Computational design of a minibinder against a Micrococcales polyketide cyclase

The target is a polyketide cyclase from Micrococcales; the sequence used may be only one domain of it. The binder is a 79-residue minibinder.

Target sequence: MAATIWATRRSCRATGAAAPEVVWERYSTPTRWTQWAPHLTGVQASTPVIRAGTTGTVTALHVVRARFVVAEVDEAARSWSWTVRTGPVRLHLEHTVTGARDGGTSTGLSVEGPGLVVAAYLPIAARALQRLVTP
Starting design: NVEIDPNGKPIVTVTIKRSEVKKVMDVASKVASGKHDPEEIFEELEKMDDEELYQVFLIVLFAAAPNLIRVRFVVVPDN

Backbone model:
Amino acid sequence: MAATIWATRRSCRATGAAAPEVVWERYSTPTRWTQWAPHLTGVQASTPVIRAGTTGTVTALHVVRARFVVAEVDEAARSWSWTVRTGPVRLHLEHTVTGARDGGTSTGLSVEGPGLVVAAYLPIAARALQRLVTP
Amino acid sequence: NVEIDPNGKPIVTVTIKRSEVKKVMDVASKVASGKHDPEEIFEELEKMDDEELYQVFLIVLFAAAPNLIRVRFVVVPDN
């Protein structure tokens, strides 16, 4: 049976004390991604702050290289989306940032892609999101 | 420094303690089979530490895209 018969979409959310503007800066500045997402061990981006059309590469776990394209960035809503490709594997990721009680942040992530890869990736991403929302 | 095989594919080394091999391979197999309740799978993955999650992810990535990387397993003593 083929390992990736179906594309699927799964989501997760993290809430923490970091202010929404801090979380947004961490998302929107690719050189900061390795600071809160420990599975990312290298990042290069075509712009220092993401915008629609920003391209680049990420390295996961020192060895898995993927190309990315930022699809949408909505500064006012503090949401953005991007597509990440490594060989035949393509993921589409959508991020949201909203305020939470006491000045903190709730951030959401939706990942669409091959079901096996999404299932294995989402818990890694959830751990990174918890770091992202920590002051 | 990424190791490359003779055909130009990156070689990913997954180092696993002997006592943990069954756990990591059983979870990776459950993810790869697609036959299990997604909620059960996520509960099992949440119990794993970061290193185990990365090992499972690399194995699953290899299963989903075997021409992308070559995986070399290194089994080491527990101590």

The site on the target centers on a largely nonpolar helical stretch, L116 to A126, with the arginines R127 and R131 just beyond it. R10 lies on a nearby strand. Two further patches flank the helix: L61 to V64, and T86 to V89 with P114.

In the starting design, binder helices 2 and 3 cover most of this surface. F42, L45, L53, Y54, F57 and V60 pack on the target's helical stretch, while L58 and L61 reach L61 and V64 of the target. E39 forms a salt bridge with target R10, and D50 forms one with R127. The backbones of E46 and M48 hydrogen-bond to R127. On the binder's loops, A65 touches P88 and L68 touches T86.

Every structure and every outcome here is a computed prediction of interface quality, with no experiment behind it. In each round, mutations were made to the current lead and the result was compared with it.

1. Round 1 combined P38→G, F42→W and E46→R on helix 2 with L53→F on helix 3. The variant was less likely to bind, by the model, so the starting design stayed the current lead. F42 had packed on target R10, L122 and P123, and L53 on P123, I124 and R127. The model gave no reliable placement for the variant, so its new contacts cannot be read. One plausible contributor is the positive charge of R46 close to target R127, but the four mutations cannot be separated.

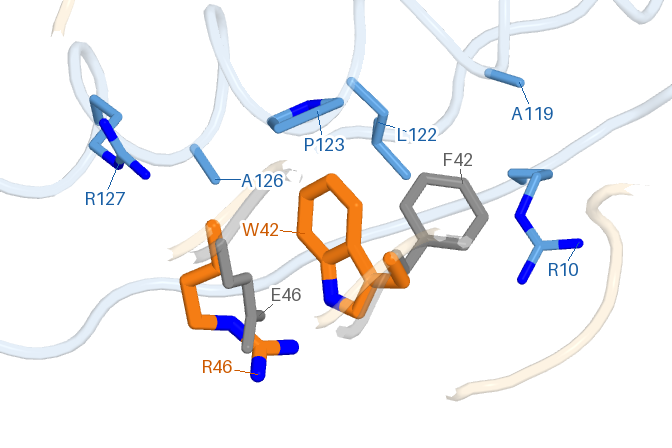
Close-up of F42→W and E46→R, laid onto the earlier design's pose, with target residues R10, A119, L122, P123, A126 and R127; old side chains are gray, new ones orange and target residues blue. Here and below, any dashes link polar atoms that lie close in one sampled model; the discussion ignores those that don't recur across predictions.

2. Round 2 made a single mutation, L45→M, on helix 2. Predicted binding was far stronger, and the variant became the current lead. L45 had packed on target P123 alone; M45 packed on both A120 and P123. Nearby, P38 now packed on R10 and F42 on A126. The likely reason is that methionine, long and nonpolar, covers more of this nonpolar surface.

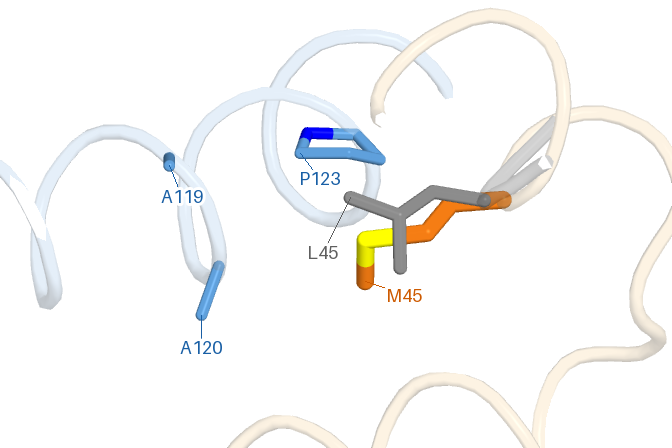
Close-up of L45→M with target residues A119, A120 and P123.

3. Round 3 tested A65→G, in the loop after helix 3. The variant underperformed the current lead in silico and was not carried forward. A65 had packed on target P88, whereas G65 kept no lasting contact, although L68 picked up P88. Glycine has no side chain to offer a nonpolar neighbor, which probably accounts for the loss.

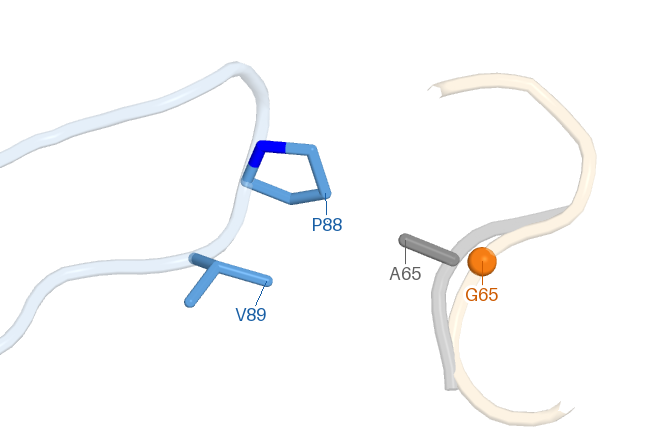
Close-up of A65→G with target residues P88 and V89.

4. Round 4 changed another loop residue, L68→F. Predicted binding was weaker, and the current lead was kept. L68 had packed on target T86; F68 packed on T86, G87 and P88. The larger aromatic ring therefore touched more of the target yet ranked lower, and the contacts do not explain why.

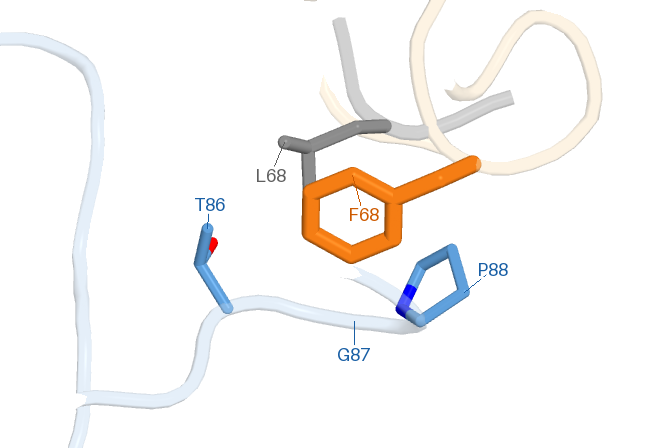
Close-up of L68→F with target residues T86, G87 and P88.

5. Round 5 joined V31→L on helix 1, D49→E in a loop, F57→K on helix 3 and L68→I in the final loop. The variant was much less likely to bind, by the model, and the current lead stood. F57 had packed on target A120, Y121 and I124, while V31 and D49 made only marginal contacts. No dependable pose emerged for the variant. Replacing an aromatic ring with a charged lysine on a nonpolar patch is a likely contributor, though the round does not isolate it.

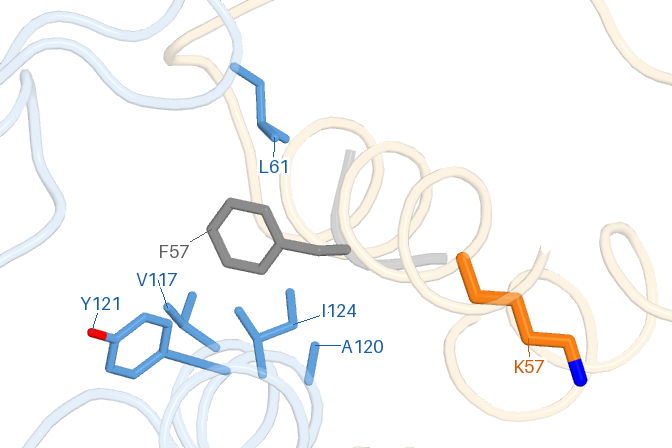
Close-up of F57→K, laid onto the earlier design's pose, with target residues L61, V117, A120, Y121 and I124.

6. Round 6 returned to the loop after helix 3 with A65→F. The variant outperformed the current lead in silico and replaced it. A65 had reached only target P88; F65 packed on P88, V89, P114 and V117. A large aromatic side chain presumably suits this nonpolar patch because it can cover several residues at once.

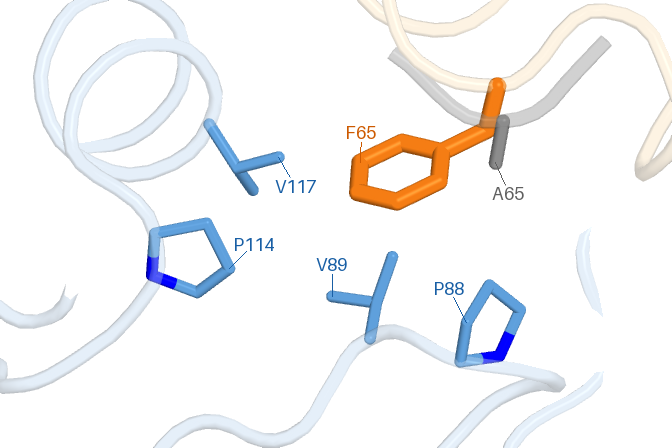
Close-up of A65→F with target residues P88, V89, P114 and V117.

7. Round 7 combined P10→I in a loop, A32→L on helix 1, E39→K on helix 2 and L53→M on helix 3. Predicted binding was far weaker, and the current lead was retained. E39 had held a salt bridge with target R10, and L53 had packed on P123 and I124; P10 and A32 were peripheral. The variant's pose was too uncertain to interpret. E39→K sets a positive charge near the positive R10, a probable cost, but its share of the drop is unknown.

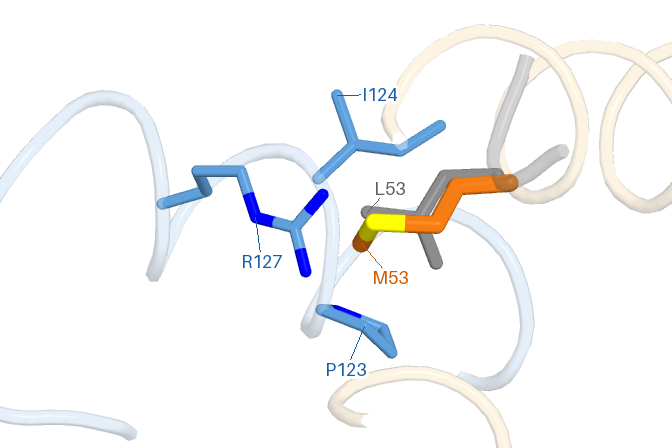
Close-up of L53→M with target residues P123, I124 and R127.

8. Round 8 brought together A32→I on helix 1, E39→D and E46→M on helix 2, and L58→F on helix 3. The variant was more likely to bind, by the model, and all four mutations were carried into the new current lead. D39 kept the salt bridge with target R10. M46 kept its backbone hydrogen bond to R127 and added packing on P123 and A126. F58 packed on V63 as well as L61, while I32 still only grazed L116. V31 lost its packing on A120, and P38 lost R10. The added nonpolar contact from M46 and F58 may explain the gain, but no single mutation can claim it.

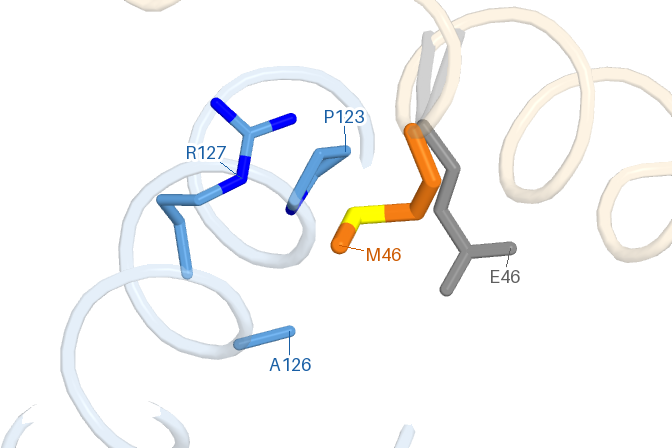
Close-up of E46→M with target residues P123, A126 and R127.

9. Round 9 tried M45→R on helix 2. Predicted binding was essentially unchanged, and the current lead stayed in place. M45 had packed on target P123. R45 packed on A120 and P123, and its side chain hydrogen-bonded to the backbone of A119 and A120. L53 also gained packing on R127. These polar contacts may have offset the cost of bringing a charge to a mostly nonpolar surface.

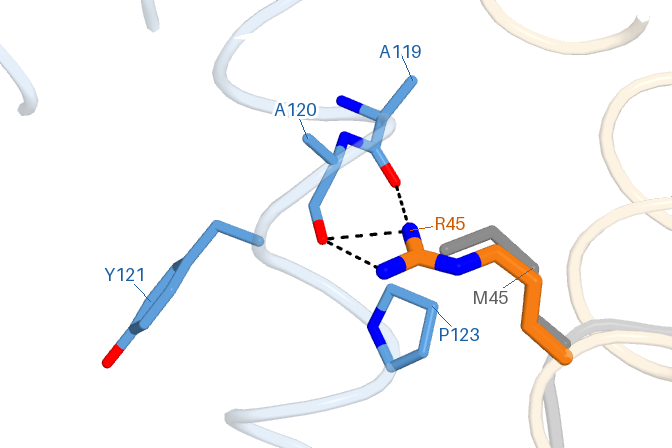
Close-up of M45→R with target residues A119, A120, Y121 and P123.

10. Round 10 made the mutation V2→M, near the binder's N-terminus. The variant performed on a par with the current lead in silico and did not displace it. V2 had packed on target H62, while M2 packed on V63 and R65. Elsewhere, D50 lost its salt bridge with R131. One nonpolar side chain replaced another here, which fits the small effect.

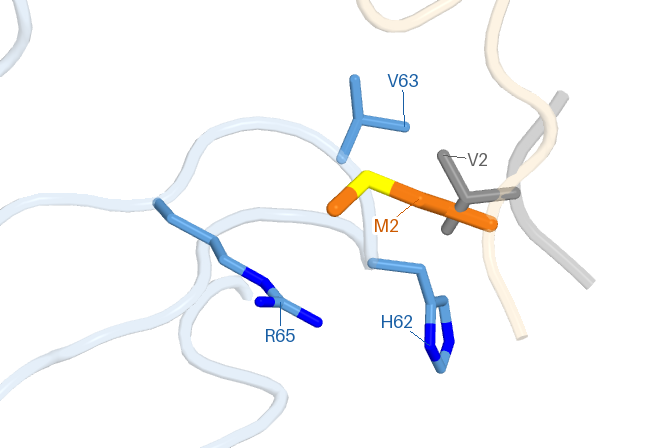
Close-up of V2→M with target residues H62, V63 and R65.

11. Round 11 tested F65→L in the loop after helix 3. The model saw no real difference in predicted binding, and the current lead was kept. F65 had packed on target P88, V89, P114 and V117; L65 packed only on V89. Leucine is still sizeable and nonpolar, which may be enough here, although the shorter contact list alone would have suggested a loss.

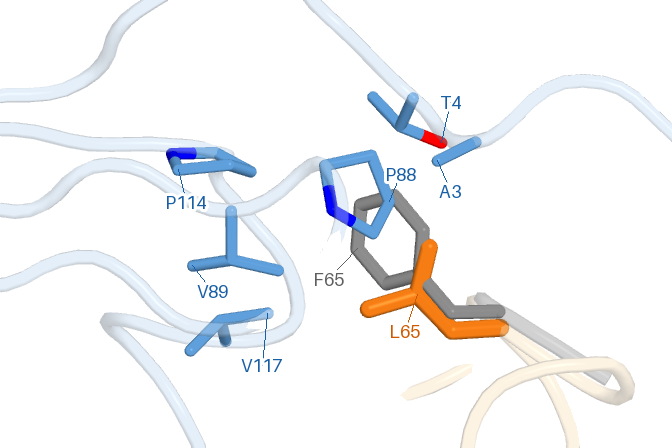
Close-up of F65→L with target residues A3, T4, P88, V89, P114 and V117.

12. Round 12 placed glycine at the same position, F65→G. Predicted binding was weaker, and the current lead remained. All four of F65's packing partners were lost, and G65 made no steady contact of its own; L68 gained packing on P88. Removing the side chain leaves this nonpolar patch less covered, the probable reason for the drop.

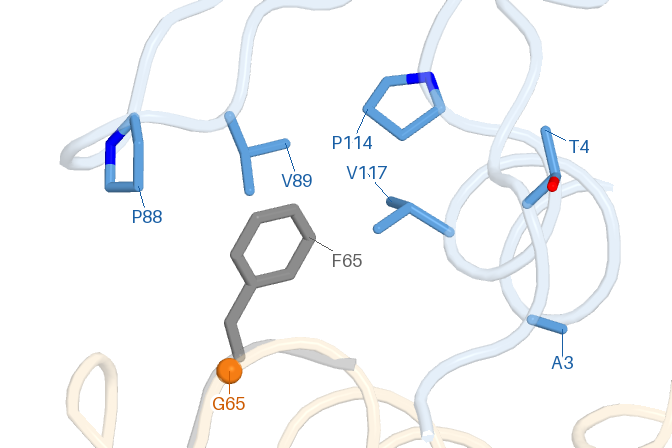
Close-up of F65→G with target residues A3, T4, P88, V89, P114 and V117.

13. Round 13 combined F42→S, M45→V and M46→K on helix 2 with L68→S in the loop. The variant was far less likely to bind, by the model, and was set aside. S42 lost F42's packing on target L122, P123 and A126. K46 lost both its packing and its backbone hydrogen bond to R127, and S68 touched nothing steadily. V45 still packed on P123 and gained a backbone hydrogen bond to R127. The D39 salt bridge with R10 also disappeared. Small polar or charged side chains probably suit this nonpolar surface poorly, but the contributions cannot be divided.

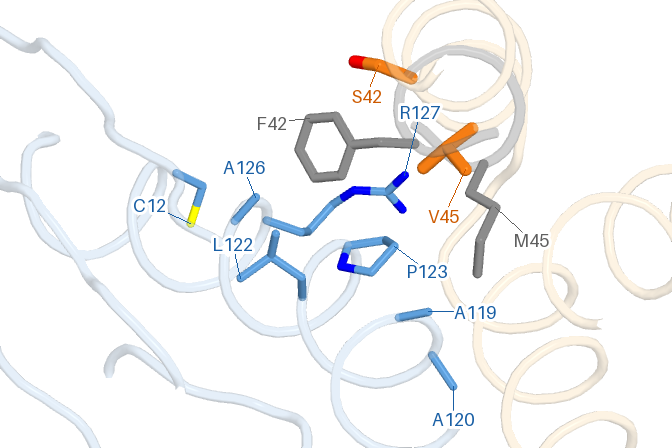
Close-up of F42→S and M45→V with target residues C12, A119, A120, L122, P123, A126 and R127.

14. Round 14 joined T15→I on strand 1, D39→E and M46→E on helix 2, and F65→N in the loop. The variant underperformed in silico, leaving the current lead unchanged. Residue 15 made no steady target contact before or after. E39 only grazed R10, where D39 had formed a salt bridge. E46 kept the backbone hydrogen bond to R127 but lost packing on P123 and A126, and N65 made only slight contacts. Lost nonpolar packing at 46 and 65 is a reasonable explanation, though the mutations were not tested apart.

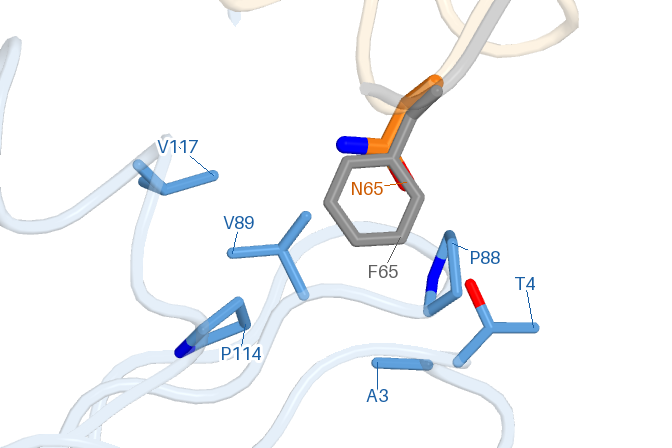
Close-up of F65→N with target residues A3, T4, P88, V89, P114 and V117.

15. Round 15 combined V31→F and I32→Q on helix 1 with D50→Y and F58→Q on helix 3. Predicted binding was much weaker, and the current lead held. D50 had formed salt bridges with target R127 and R131, and F58 had packed on L61 and V63; residues 31 and 32 were marginal. The variant had no trustworthy pose. Losing the negative charge at 50 may have hurt, as may the polar glutamine at 58, but the round cannot tell them apart.

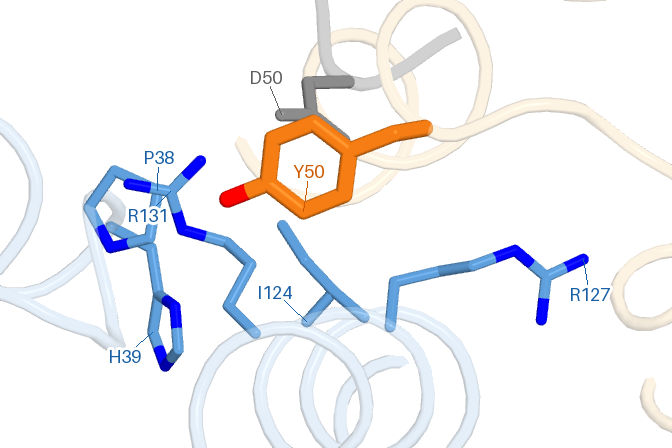
Close-up of D50→Y with target residues P38, H39, I124, R127 and R131.

16. Round 16 tested V31→T alone, on helix 1. The variant came out level with the current lead, by the model, and was not adopted. Both V31 and T31 made only light contact with target L116 and A119. The two side chains are similar in size, and so slight a contact probably leaves little to gain or lose.

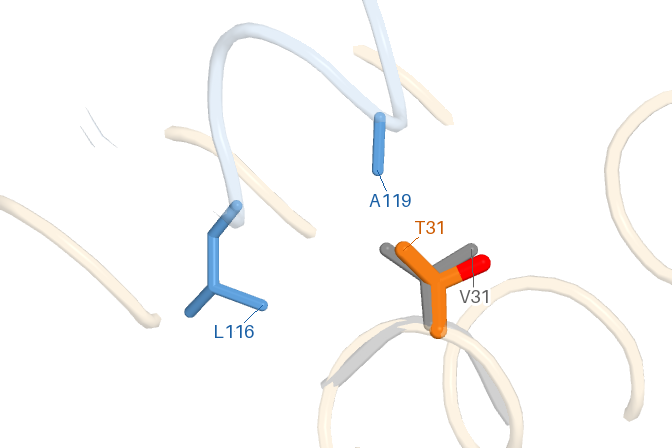
Close-up of V31→T with target residues L116 and A119.

17. Round 17 made the mutation D50→E at the start of helix 3. Predicted binding was about the same, and the current lead was not replaced. D50 had bridged target R127 and R131; E50 kept only the salt bridge with R131, while M46 and L53 gained packing on R127. Retaining the negative charge beside these arginines is the likeliest reason so little changed.

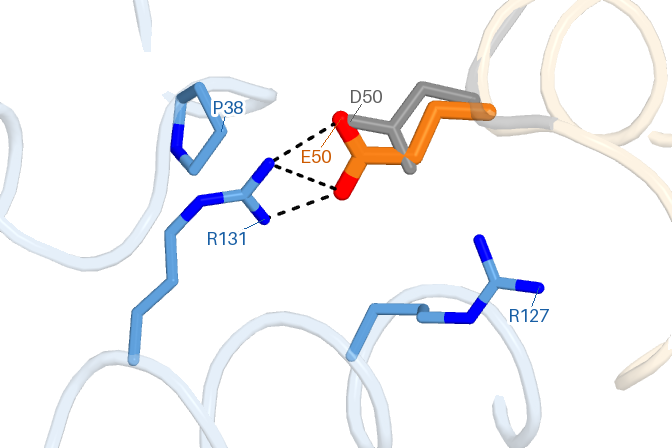
Close-up of D50→E with target residues P38, R127 and R131.

The best design overall was the lead set in round 8, carrying L45→M, A65→F, A32→I, E39→D, E46→M and L58→F. It was far more likely to bind than the starting design, by the model.

Final design: NVEIDPNGKPIVTVTIKRSEVKKVMDVASKVISGKHDPDEIFEEMMKMDDEELYQVFFIVLFAAFPNLIRVRFVVVPDN

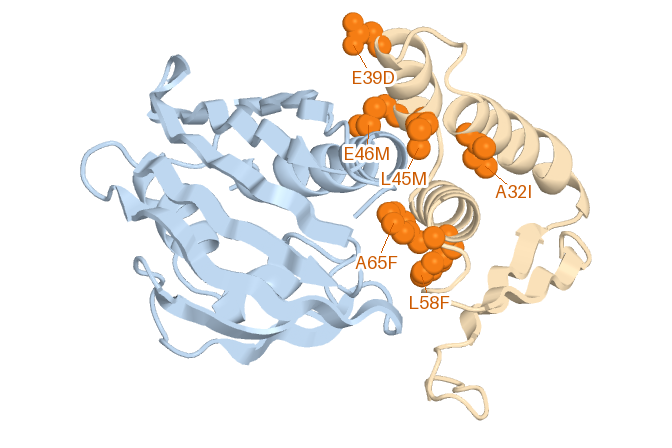
The whole final complex, with the target in pale blue, the binder in pale orange and the side chains that differ from the start as orange spheres.

What the predictions favor is a broad nonpolar face with negative charges at its edges. Against target A120 to A126, they favor nonpolar side chains at F42, L53 and F57, although these positions were changed only in combinations. Position 45 has the clearest support: methionine alone far outperformed leucine, and arginine matched methionine, so a long side chain seems to matter more than a strictly nonpolar one.

At position 65, phenylalanine outperformed alanine, leucine matched it and glycine fell behind, which favors a sizeable nonpolar side chain facing P88 and V89. Asparagine appeared there only in a weaker combination. Size does not help everywhere, since phenylalanine at 68 ranked below leucine despite touching more of the target.

Near the target's arginines, the predictions favor negative charge. At 50, aspartate and glutamate performed alike opposite R127 and R131. At 39, aspartate or glutamate can face R10, while lysine appeared only in a much weaker combination. Methionine at 46 and phenylalanine at 58 belonged to the combination that improved the lead, so support for each is shared.

The things to avoid, with the same caution about combinations, are lysine at 57, serine at 42, lysine or arginine at 46, and glutamine at 58. Positions 2 and 31 look tolerant of the modest single changes tried there, and offer less to build on.